# Fitting a nanobody to a helical face of kinesin light chain

How do you bind a surface where oily side chains lie among charged ones? Covering the nonpolar parts sheds ordered water, but it can also strip water from nearby charges, which then need polar partners. That is the problem posed by this largely helical site on a kinesin light chain from Sordariomycetes fungi. The binder is a 112-residue nanobody.

Target sequence: MGDYLKAEGLMQRAVRIRIKVLGHEHHDTLTSMNNLALTYRNQGRWKEAEKLQVQVMETRRSVLGEEHPSTLASMDNLAFIWKDQKRWDDVTQLLQDCARRRKKVLGINHPDAVASASALLKWKLDFT

Starting nanobody: EVQLVESGGGLVQAGGSLRLSCVASGITVRFRTLAWYRQPPGNERDWVATIRYGGTDYADSVKGRFTVSRDNAKNTLYLQMNSLEPEDTATYYCWDSLEDIWGQGTLVTVSS

Backbone model:
């Protein structure tokens, strides 16, 4: 309990400082926000996690494009947050979209495309 | 800042159709769980329809007559209302579940 609260406080400070020093769209700022979202997710604070992850994903989409590896990684992280909320249809659709885009951009045999396809298959099998 | 603005309400005869719009700013509708609610005169707000990334859900009273959809390019949520009945008379609101933000509403009046 205390360790999570202390880590959250330090991560919140890191996000504020990086926004001020580097700007909202800077890679290091987005990484800090992503790490804070993971902390909120681990605490079961799914709304806070989702807010930050959507913000990171949309910023990456705007700056880097919809099919950029970092944008797609943010979509994977959102899927995990939705999974913790038991939003099965949303998770399925998002993982399908990620796998499709990675296959298109990287090719069916690329390790990241294979990992995305495998994650989707595992997800579907876990709920049959 | 997050803002939702509804439009498209008006007076329509029973059996008619209307399409409501909810334009969003400060959020991107694509990944959001958004909903339509309605408040009949003198009553509490009732849930009408929800759109999620992976699907849609409808209240039993509107199922088959109403369709919720979104246009990601225009950042807009829609409610297509067909076969309107006087009981559908209400102020219709859009709602963003993540920010817990409501629009100001648009009035739909269905006359006999």
């Amino acid at each position: 309990m205390g360790d999570y609260l202390k880590a959250e406080g330090l991560m919140q400070r890191a996000v504020r400082i990086r926004i001020k020093v580097l700007g909202h769209e800077h890679h290091d700022t987005l990484t800090s926000m992503n790490n804070l979202a993971l902390t909120y997710r681990n605490q079961g604070r799914w709304k806070e996690a989702e807010k930050l992850q959507v913000q990171v994903m949309e910023t990456r989409r705007s700056v880097l494009g919809e099919e950029h590896p970092s944008t797609l990684a943010s979509m994977d992280n959102l899927a995990f947050i939705w999974k913790d909320q038991k939003r099965w249809d949303d998770v399925t659709q998002l993982l399908q979209d990620c796998a499709r885009r990675r296959k298109k951009v990287l090719g069916i045999n690329h390790p990241d495309a294979v990992a995305s396809a495998s994650a989707l298959l595992k997800w579907k099998l876990d709920f049959t | 800042e997050v803002q939702l603005v509804e439009s498209g309400g008006g007076l329509v005869q029973a059996g008619g159709s209307l399409r409501l719009s909810c334009v969003a700013s400060g959020i991107t509708v694509r990944f959001r769980t958004l909903a339509w609610y309605r408040q009949p005169p003198g009553n509490e707000r009732d849930w009408v329809a929800t759109i999620r990334y992976g699907g849609t859900d409808y209240a039993d009273s509107v199922k088959g007559r109403f369709t919720v959809s979104r246009d990601n390019a225009k950042n807009t949520l829609y409610l297509q209302m067909n076969s309107l009945e006087p009981e559908d008379t209400a102020t219709y609101y859009c709602w963003d579940s993540l920010e817990d933000i409501w629009g100001q509403g648009t009035l739909v009046t269905v006359s006999s």

Every structure and binding outcome here comes from computational prediction, with nothing measured at the bench. Numbering runs sequentially along each chain and follows no antibody scheme.

In the starting model, the nanobody's CDR1 lies against target M57, E58 and R61, its CDR2 against target W82 and the helix bearing D90, Q93, L94 and D97, and its CDR3 against target K47, E50 and K51. All mutations are in the nanobody. Each mutant is built on and compared with the template, meaning the best design so far.

## T28S + S97E

Predicted binding is improved with T28S + S97E, and this mutant becomes the template. In CDR1, T28 only packs against target E58, whereas serine packs there and adds a hydrogen bond. In CDR3, S97 makes a backbone hydrogen bond to target K47, which glutamate exchanges for a salt bridge. Both mutations give a charged target residue a suitable partner, so either could be responsible.

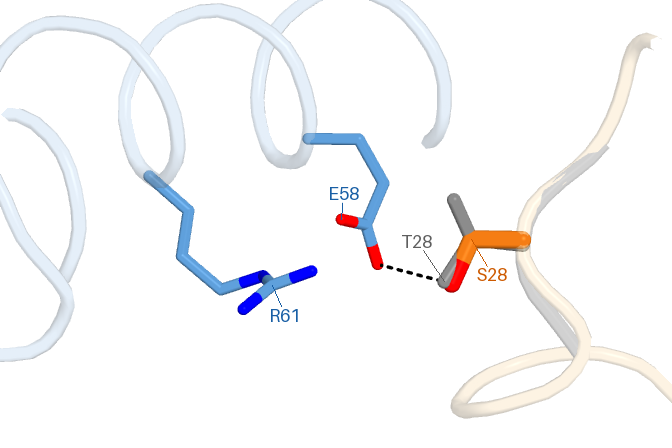
T28S beside target E58 and R61, with the old side chain in gray, the new one in orange and target residues in blue. These views use one predicted model apiece and draw its polar contacts as dashes; the discussion ignores those that don't recur across predictions.

## E97D

E97D leaves predicted binding essentially unchanged, so the template keeps glutamate. The shorter aspartate preserves the salt bridge to target K47 and adds a backbone hydrogen bond to it, while binder F31 picks up contact with target L94. These extras bring no clear benefit. A flexible lysine can presumably reach either length of acid.

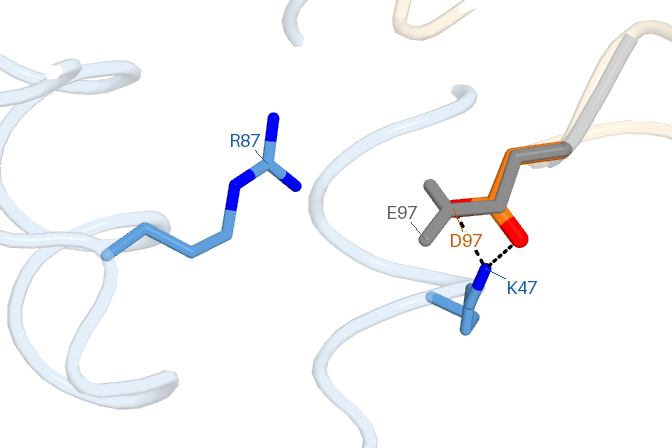
E97D with target K47 and R87.

## S28D + F31H

S28D + F31H is predicted to weaken binding and is set aside. Aspartate at 28 gains a salt bridge to target R61, but loses the hydrogen bond to target E58 and puts a negative charge next to that acid. Also in CDR1, F31 packs against target M57, E58, L78 and W82, of which the smaller, more polar histidine keeps only M57. Charge repulsion and lost hydrophobic packing are both plausible costs.

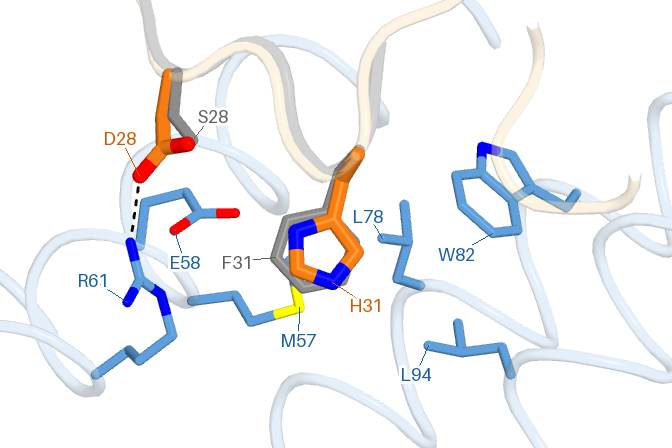
S28D and F31H among target M57, E58, R61, L78, W82 and L94.

## G54A

G54A is predicted to boost binding and joins the template. In CDR2, glycine offers only a backbone hydrogen bond to target D90. Alanine keeps that bond and packs against target D89, D90 and Q93. Even polar residues have carbon atoms to lean on, and the added methyl probably fills a small gap, perhaps steadying the loop as well. Elsewhere, binder E97 trades its salt bridge with target K47 for a backbone hydrogen bond.

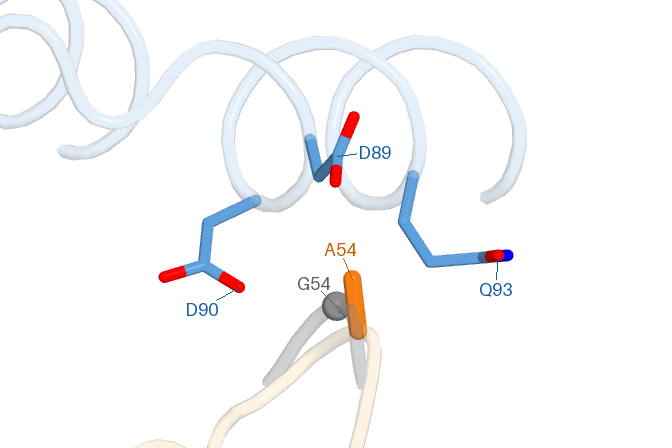
G54A against target D89, D90 and Q93.

## F31H + E99V

With F31H + E99V, predicted binding is sharply reduced, and the template stands. The mutant has no reliable docked structure, so only the old contacts can guide us. Here binder F31 rests on target M57, E58, R61 and M75, and E99 in CDR3 rests on target K51. Histidine makes the ring more polar, while valine removes an acid beside a lysine. F31H has now appeared in two weaker mutants, which casts suspicion on it without isolating it.

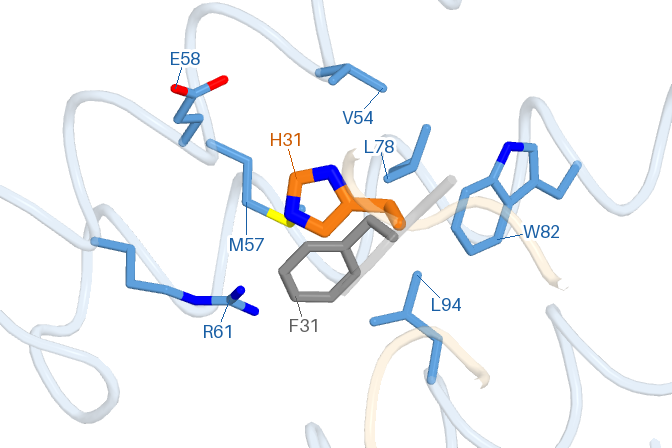
F31H with nearby target residues, including M57, E58, R61, L78 and W82.

## R30F + A54G

R30F + A54G scores below the template for predicted binding and is not kept. In CDR1, R30 packs against the like-charged target R61 and forms a salt bridge with target E66. Phenylalanine retains the packing but gives up both the repulsion and the bridge. Glycine at 54 loses the methyl's contacts with target D89, D90 and Q93, and binder Y53 stops packing on D90. Since G54A helped on its own, undoing it could explain the drop, leaving the effect of R30F uncertain.

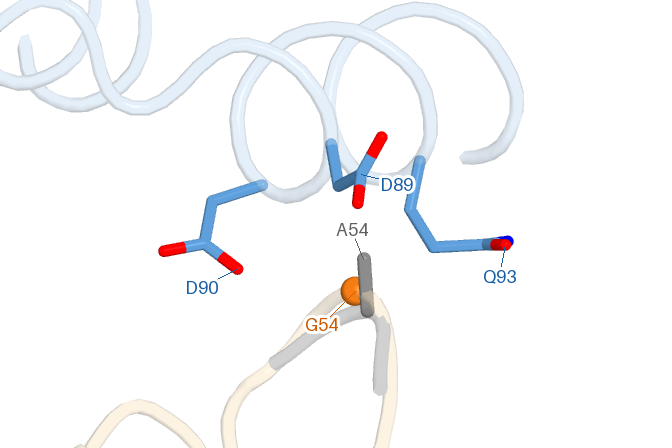
A54G next to target D89, D90 and Q93.

## R30F + L98R

R30F + L98R is predicted to diminish binding greatly, so neither mutation is carried forward. No dependable binding geometry emerges. In the template, L98 in CDR3 lies across target K47, E50 and K51, probably using the carbon stems of their side chains. Arginine could pair with E50, but it would also bring positive charge between two lysines. R30F may contribute too, since it removes the bridge to target E66.

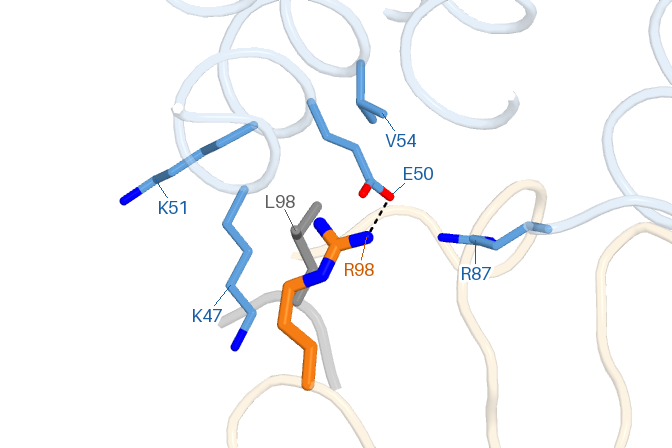
L98R among target K47, E50, K51, V54 and R87.

## R52L

R52L alone weakens predicted binding drastically and is discarded. The model cannot place this mutant with any certainty. Although R52 in CDR2 forms a salt bridge with target D90 in the starting design, it only grazes D90 in the template, so direct contacts do not explain a loss this large. The arginine may support the loop's shape or offset the acidic surface nearby.

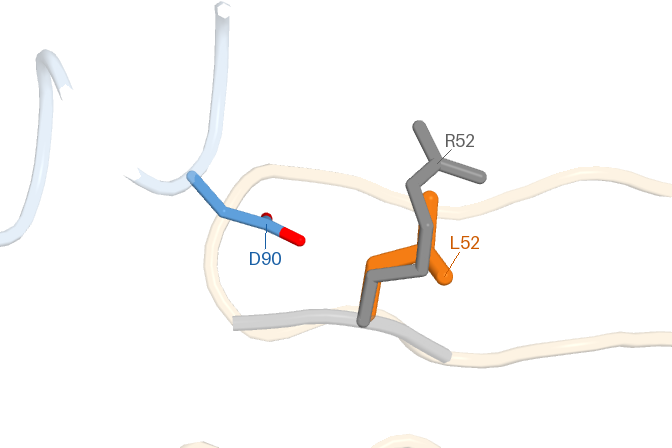
R52L near target D90, with the mutant laid onto the template's pose.

## S28T + E97S

Predicted binding is reduced by S28T + E97S, which restores two starting residues, so the template retains S28 and E97. The contacts offer no explanation: threonine and serine at 28 both hydrogen-bond to and pack on target E58, and both residues at 97 make a backbone hydrogen bond to target K47. Losing the negative charge near that lysine may matter. The result supports the original pair of mutations but still does not separate them.

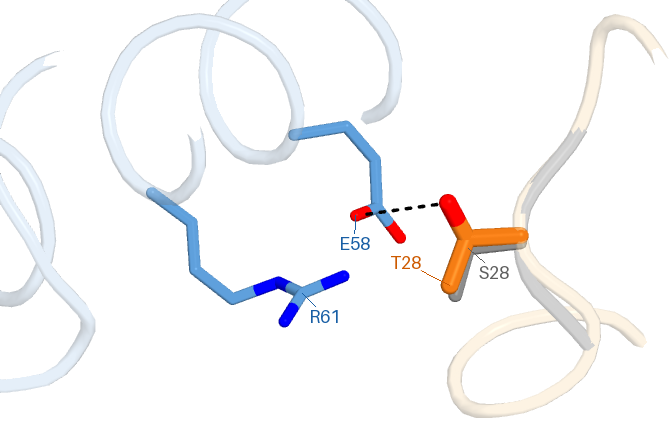
S28T beside target E58 and R61.

## R30S + A54V

R30S + A54V falls far below the template in predicted binding and is dropped. Serine at 30 loses the bridge to target E66 and hardly reaches target R61. Valine at 54 keeps the backbone hydrogen bond to target D90 and packs on D89 and Q93, but no longer on D90. Binder E97 switches from a backbone hydrogen bond to a salt bridge with target K47, which does not rescue the mutant. Serine may be too small, branched valine too bulky, or both.

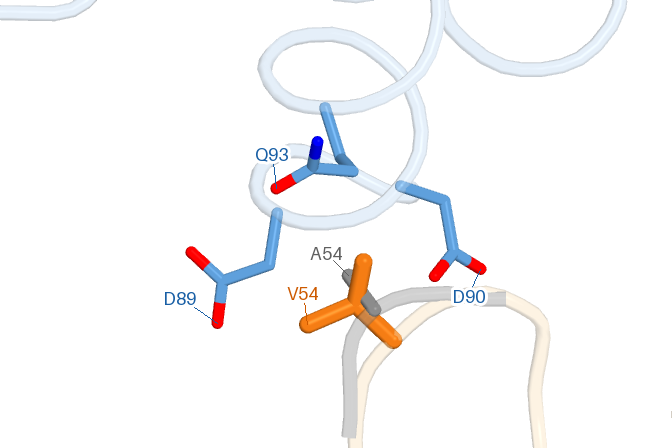
A54V against target D89, D90 and Q93.

## R30I + E99D

R30I + E99D is predicted to strengthen binding, making it the new template. Isoleucine gives up the bridge to target E66 but packs on target R61 without arginine's charge repulsion. Aspartate at 99 makes only marginal contact with target K51, where glutamate packed.

Other binder residues shift too. R32 in CDR1 now packs on target V54 and forms a salt bridge with target E58. E97 trades its backbone hydrogen bond to target K47 for a salt bridge, while L98 loses contact with K47. The benefit may come from this wider resettling, and neither mutation can claim it alone.

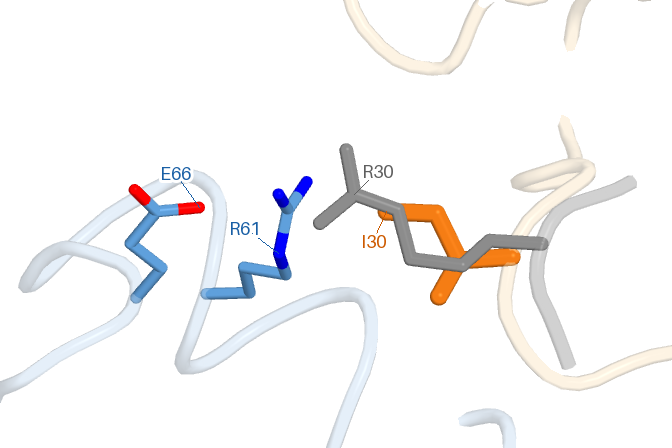
R30I with target R61 and E66.

## A54G + L98R

A large drop in predicted binding follows A54G + L98R, and the template stays as it is. There is no trustworthy complex to inspect. Glycine removes the methyl that packs on target D89, D90 and Q93, while arginine replaces a leucine now resting on target E50, K51 and V54. Both mutants containing L98R fare very poorly, suggesting that a long cation suits this spot badly, though each carries a second mutation.

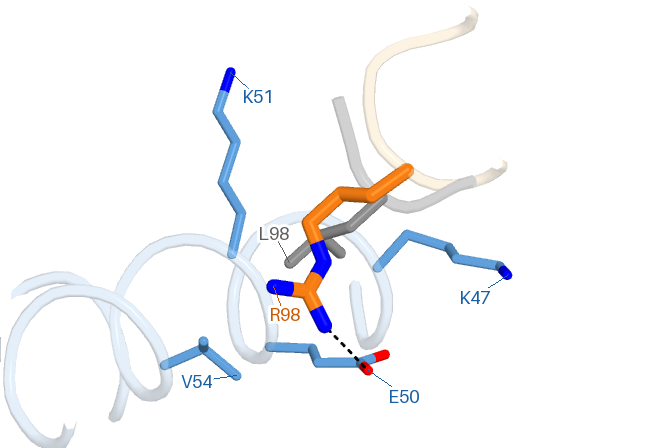
L98R beside target K47, E50, K51 and V54.

## R32K + R52H

R32K + R52H is predicted to weaken binding severely and is not adopted. Its docking is too uncertain to give new contacts. Lysine preserves the charge at 32 but lacks the flat guanidinium group of R32, which bridges to target E58 while the side chain packs on target V54. Histidine at 52 is shorter than arginine and mostly neutral. R52 has little contact with target D90, yet the earlier R52L result makes its replacement a credible cause.

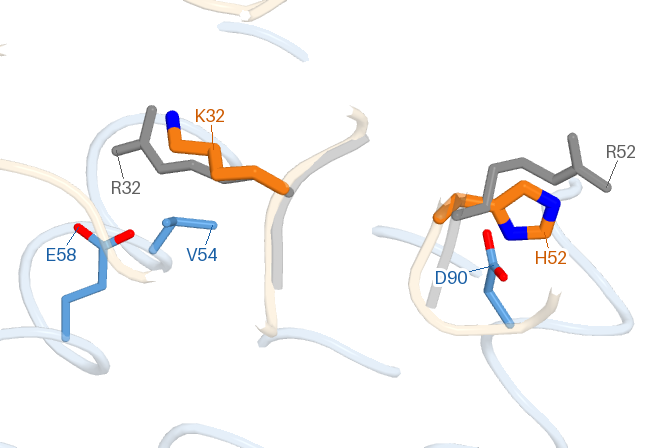
R32K and R52H near target V54, E58 and D90, with the mutant laid onto the template's pose.

## I27P + F31R

Predicted binding is much reduced for I27P + F31R, so the template is retained. I27 in CDR1 only brushes target E58, and proline makes no consistent contact. Binder F31 packs on target M57, L78 and L94. Arginine there contacts M57, L78 and W82 and forms salt bridges with target E58 and E66, but sits near the positive R61.

Meanwhile, binder S28 loses its backbone hydrogen bond to target E58, and R32 loses its hold on V54 and E58. The new bridges apparently cannot pay for a charge in a hydrophobic patch, a loop distorted by proline, or both.

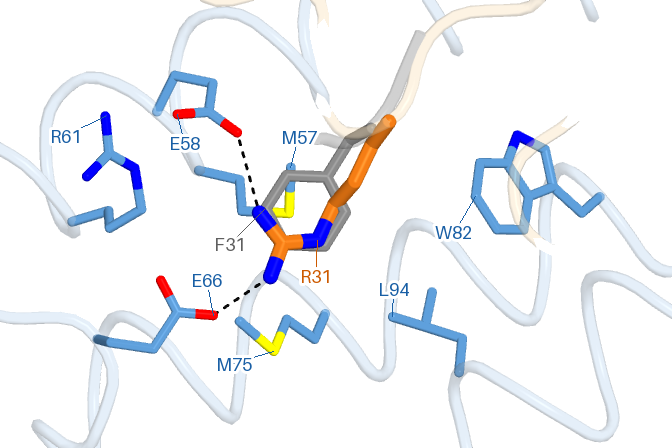
F31R among target residues including M57, E58, R61, E66, W82 and L94.

## I30Q + L98E

I30Q + L98E scores far below the template for predicted binding and is left behind, with no convincing bound arrangement. Both mutations make a nonpolar contact polar: binder I30 packs on target R61, and L98 on target E50, K51 and V54. Glutamate might pair with K51, but it would also face E50. With either charge at 98 appearing only in much weaker mutants, hydrophobic packing may be what matters there.

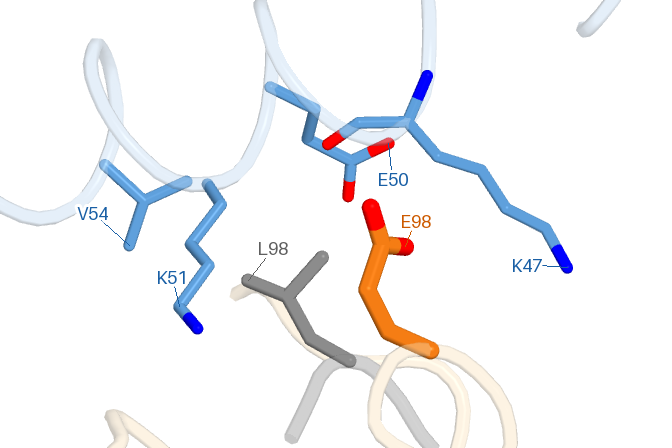
L98E with target K47, E50, K51 and V54.

## Y53T

Y53T is predicted to diminish binding substantially and is not taken up. In CDR2, tyrosine packs on target W82, D90, Q93 and L94 and hydrogen-bonds to target D97. Threonine reaches only W82 and Q93. Neighboring contacts go as well: binder F31 leaves target L78, R32 leaves V54, and A54 leaves Q93. The aromatic side chain therefore seems to help seat both CDR1 and CDR2.

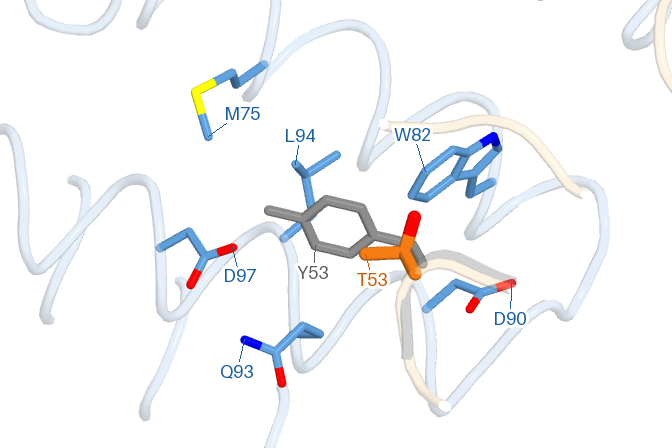
Y53T among target M75, W82, D90, Q93, L94 and D97.

## The resulting design

The best design overall carries T28S + R30I + G54A + S97E + E99D. Its predicted binding is greatly improved over the start, and its interface is modelled with confidence.

Final nanobody: EVQLVESGGGLVQAGGSLRLSCVASGISVIFRTLAWYRQPPGNERDWVATIRYAGTDYADSVKGRFTVSRDNAKNTLYLQMNSLEPEDTATYYCWDELDDIWGQGTLVTVSS

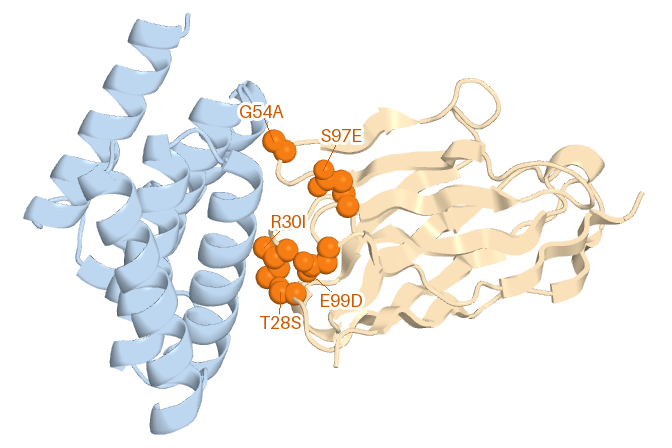
The whole final complex, with the target in pale blue, the nanobody in pale orange and side chains that differ from the start as orange spheres.

## What this target wants from a binder

The predictions favor aromatic side chains over the target's hydrophobic patch: binder F31 on M57, L78 and L94, and binder Y53 on W82 and L94, with a hydrogen bond to target D97. Next door, alanine at 54 fits against target D89, D90 and Q93. The clearest evidence, from single mutations, supports Y53, A54 and R52, even though R52 makes little direct contact.

Around that core, the predictions favor nonpolar side chains against the stems of charged residues, with binder I30 on target R61 and L98 on target E50, K51 and V54. Polar partners complete the interface: binder S28 and R32 at target E58, and either acid at binder position 97 for target K47. D99 is retained, but its own contribution is unresolved.

The things to avoid are shrinking Y53, replacing R52 and returning to glycine at 54. More tentatively, because the evidence comes from paired mutations, the predictions disfavor polar or charged residues at 31 and 98, an acid at 28, small or polar residues at 30, valine at 54, lysine at 32 and proline at 27. On this surface, an extra salt bridge does not guarantee better predicted binding, especially when existing packing is lost along the way.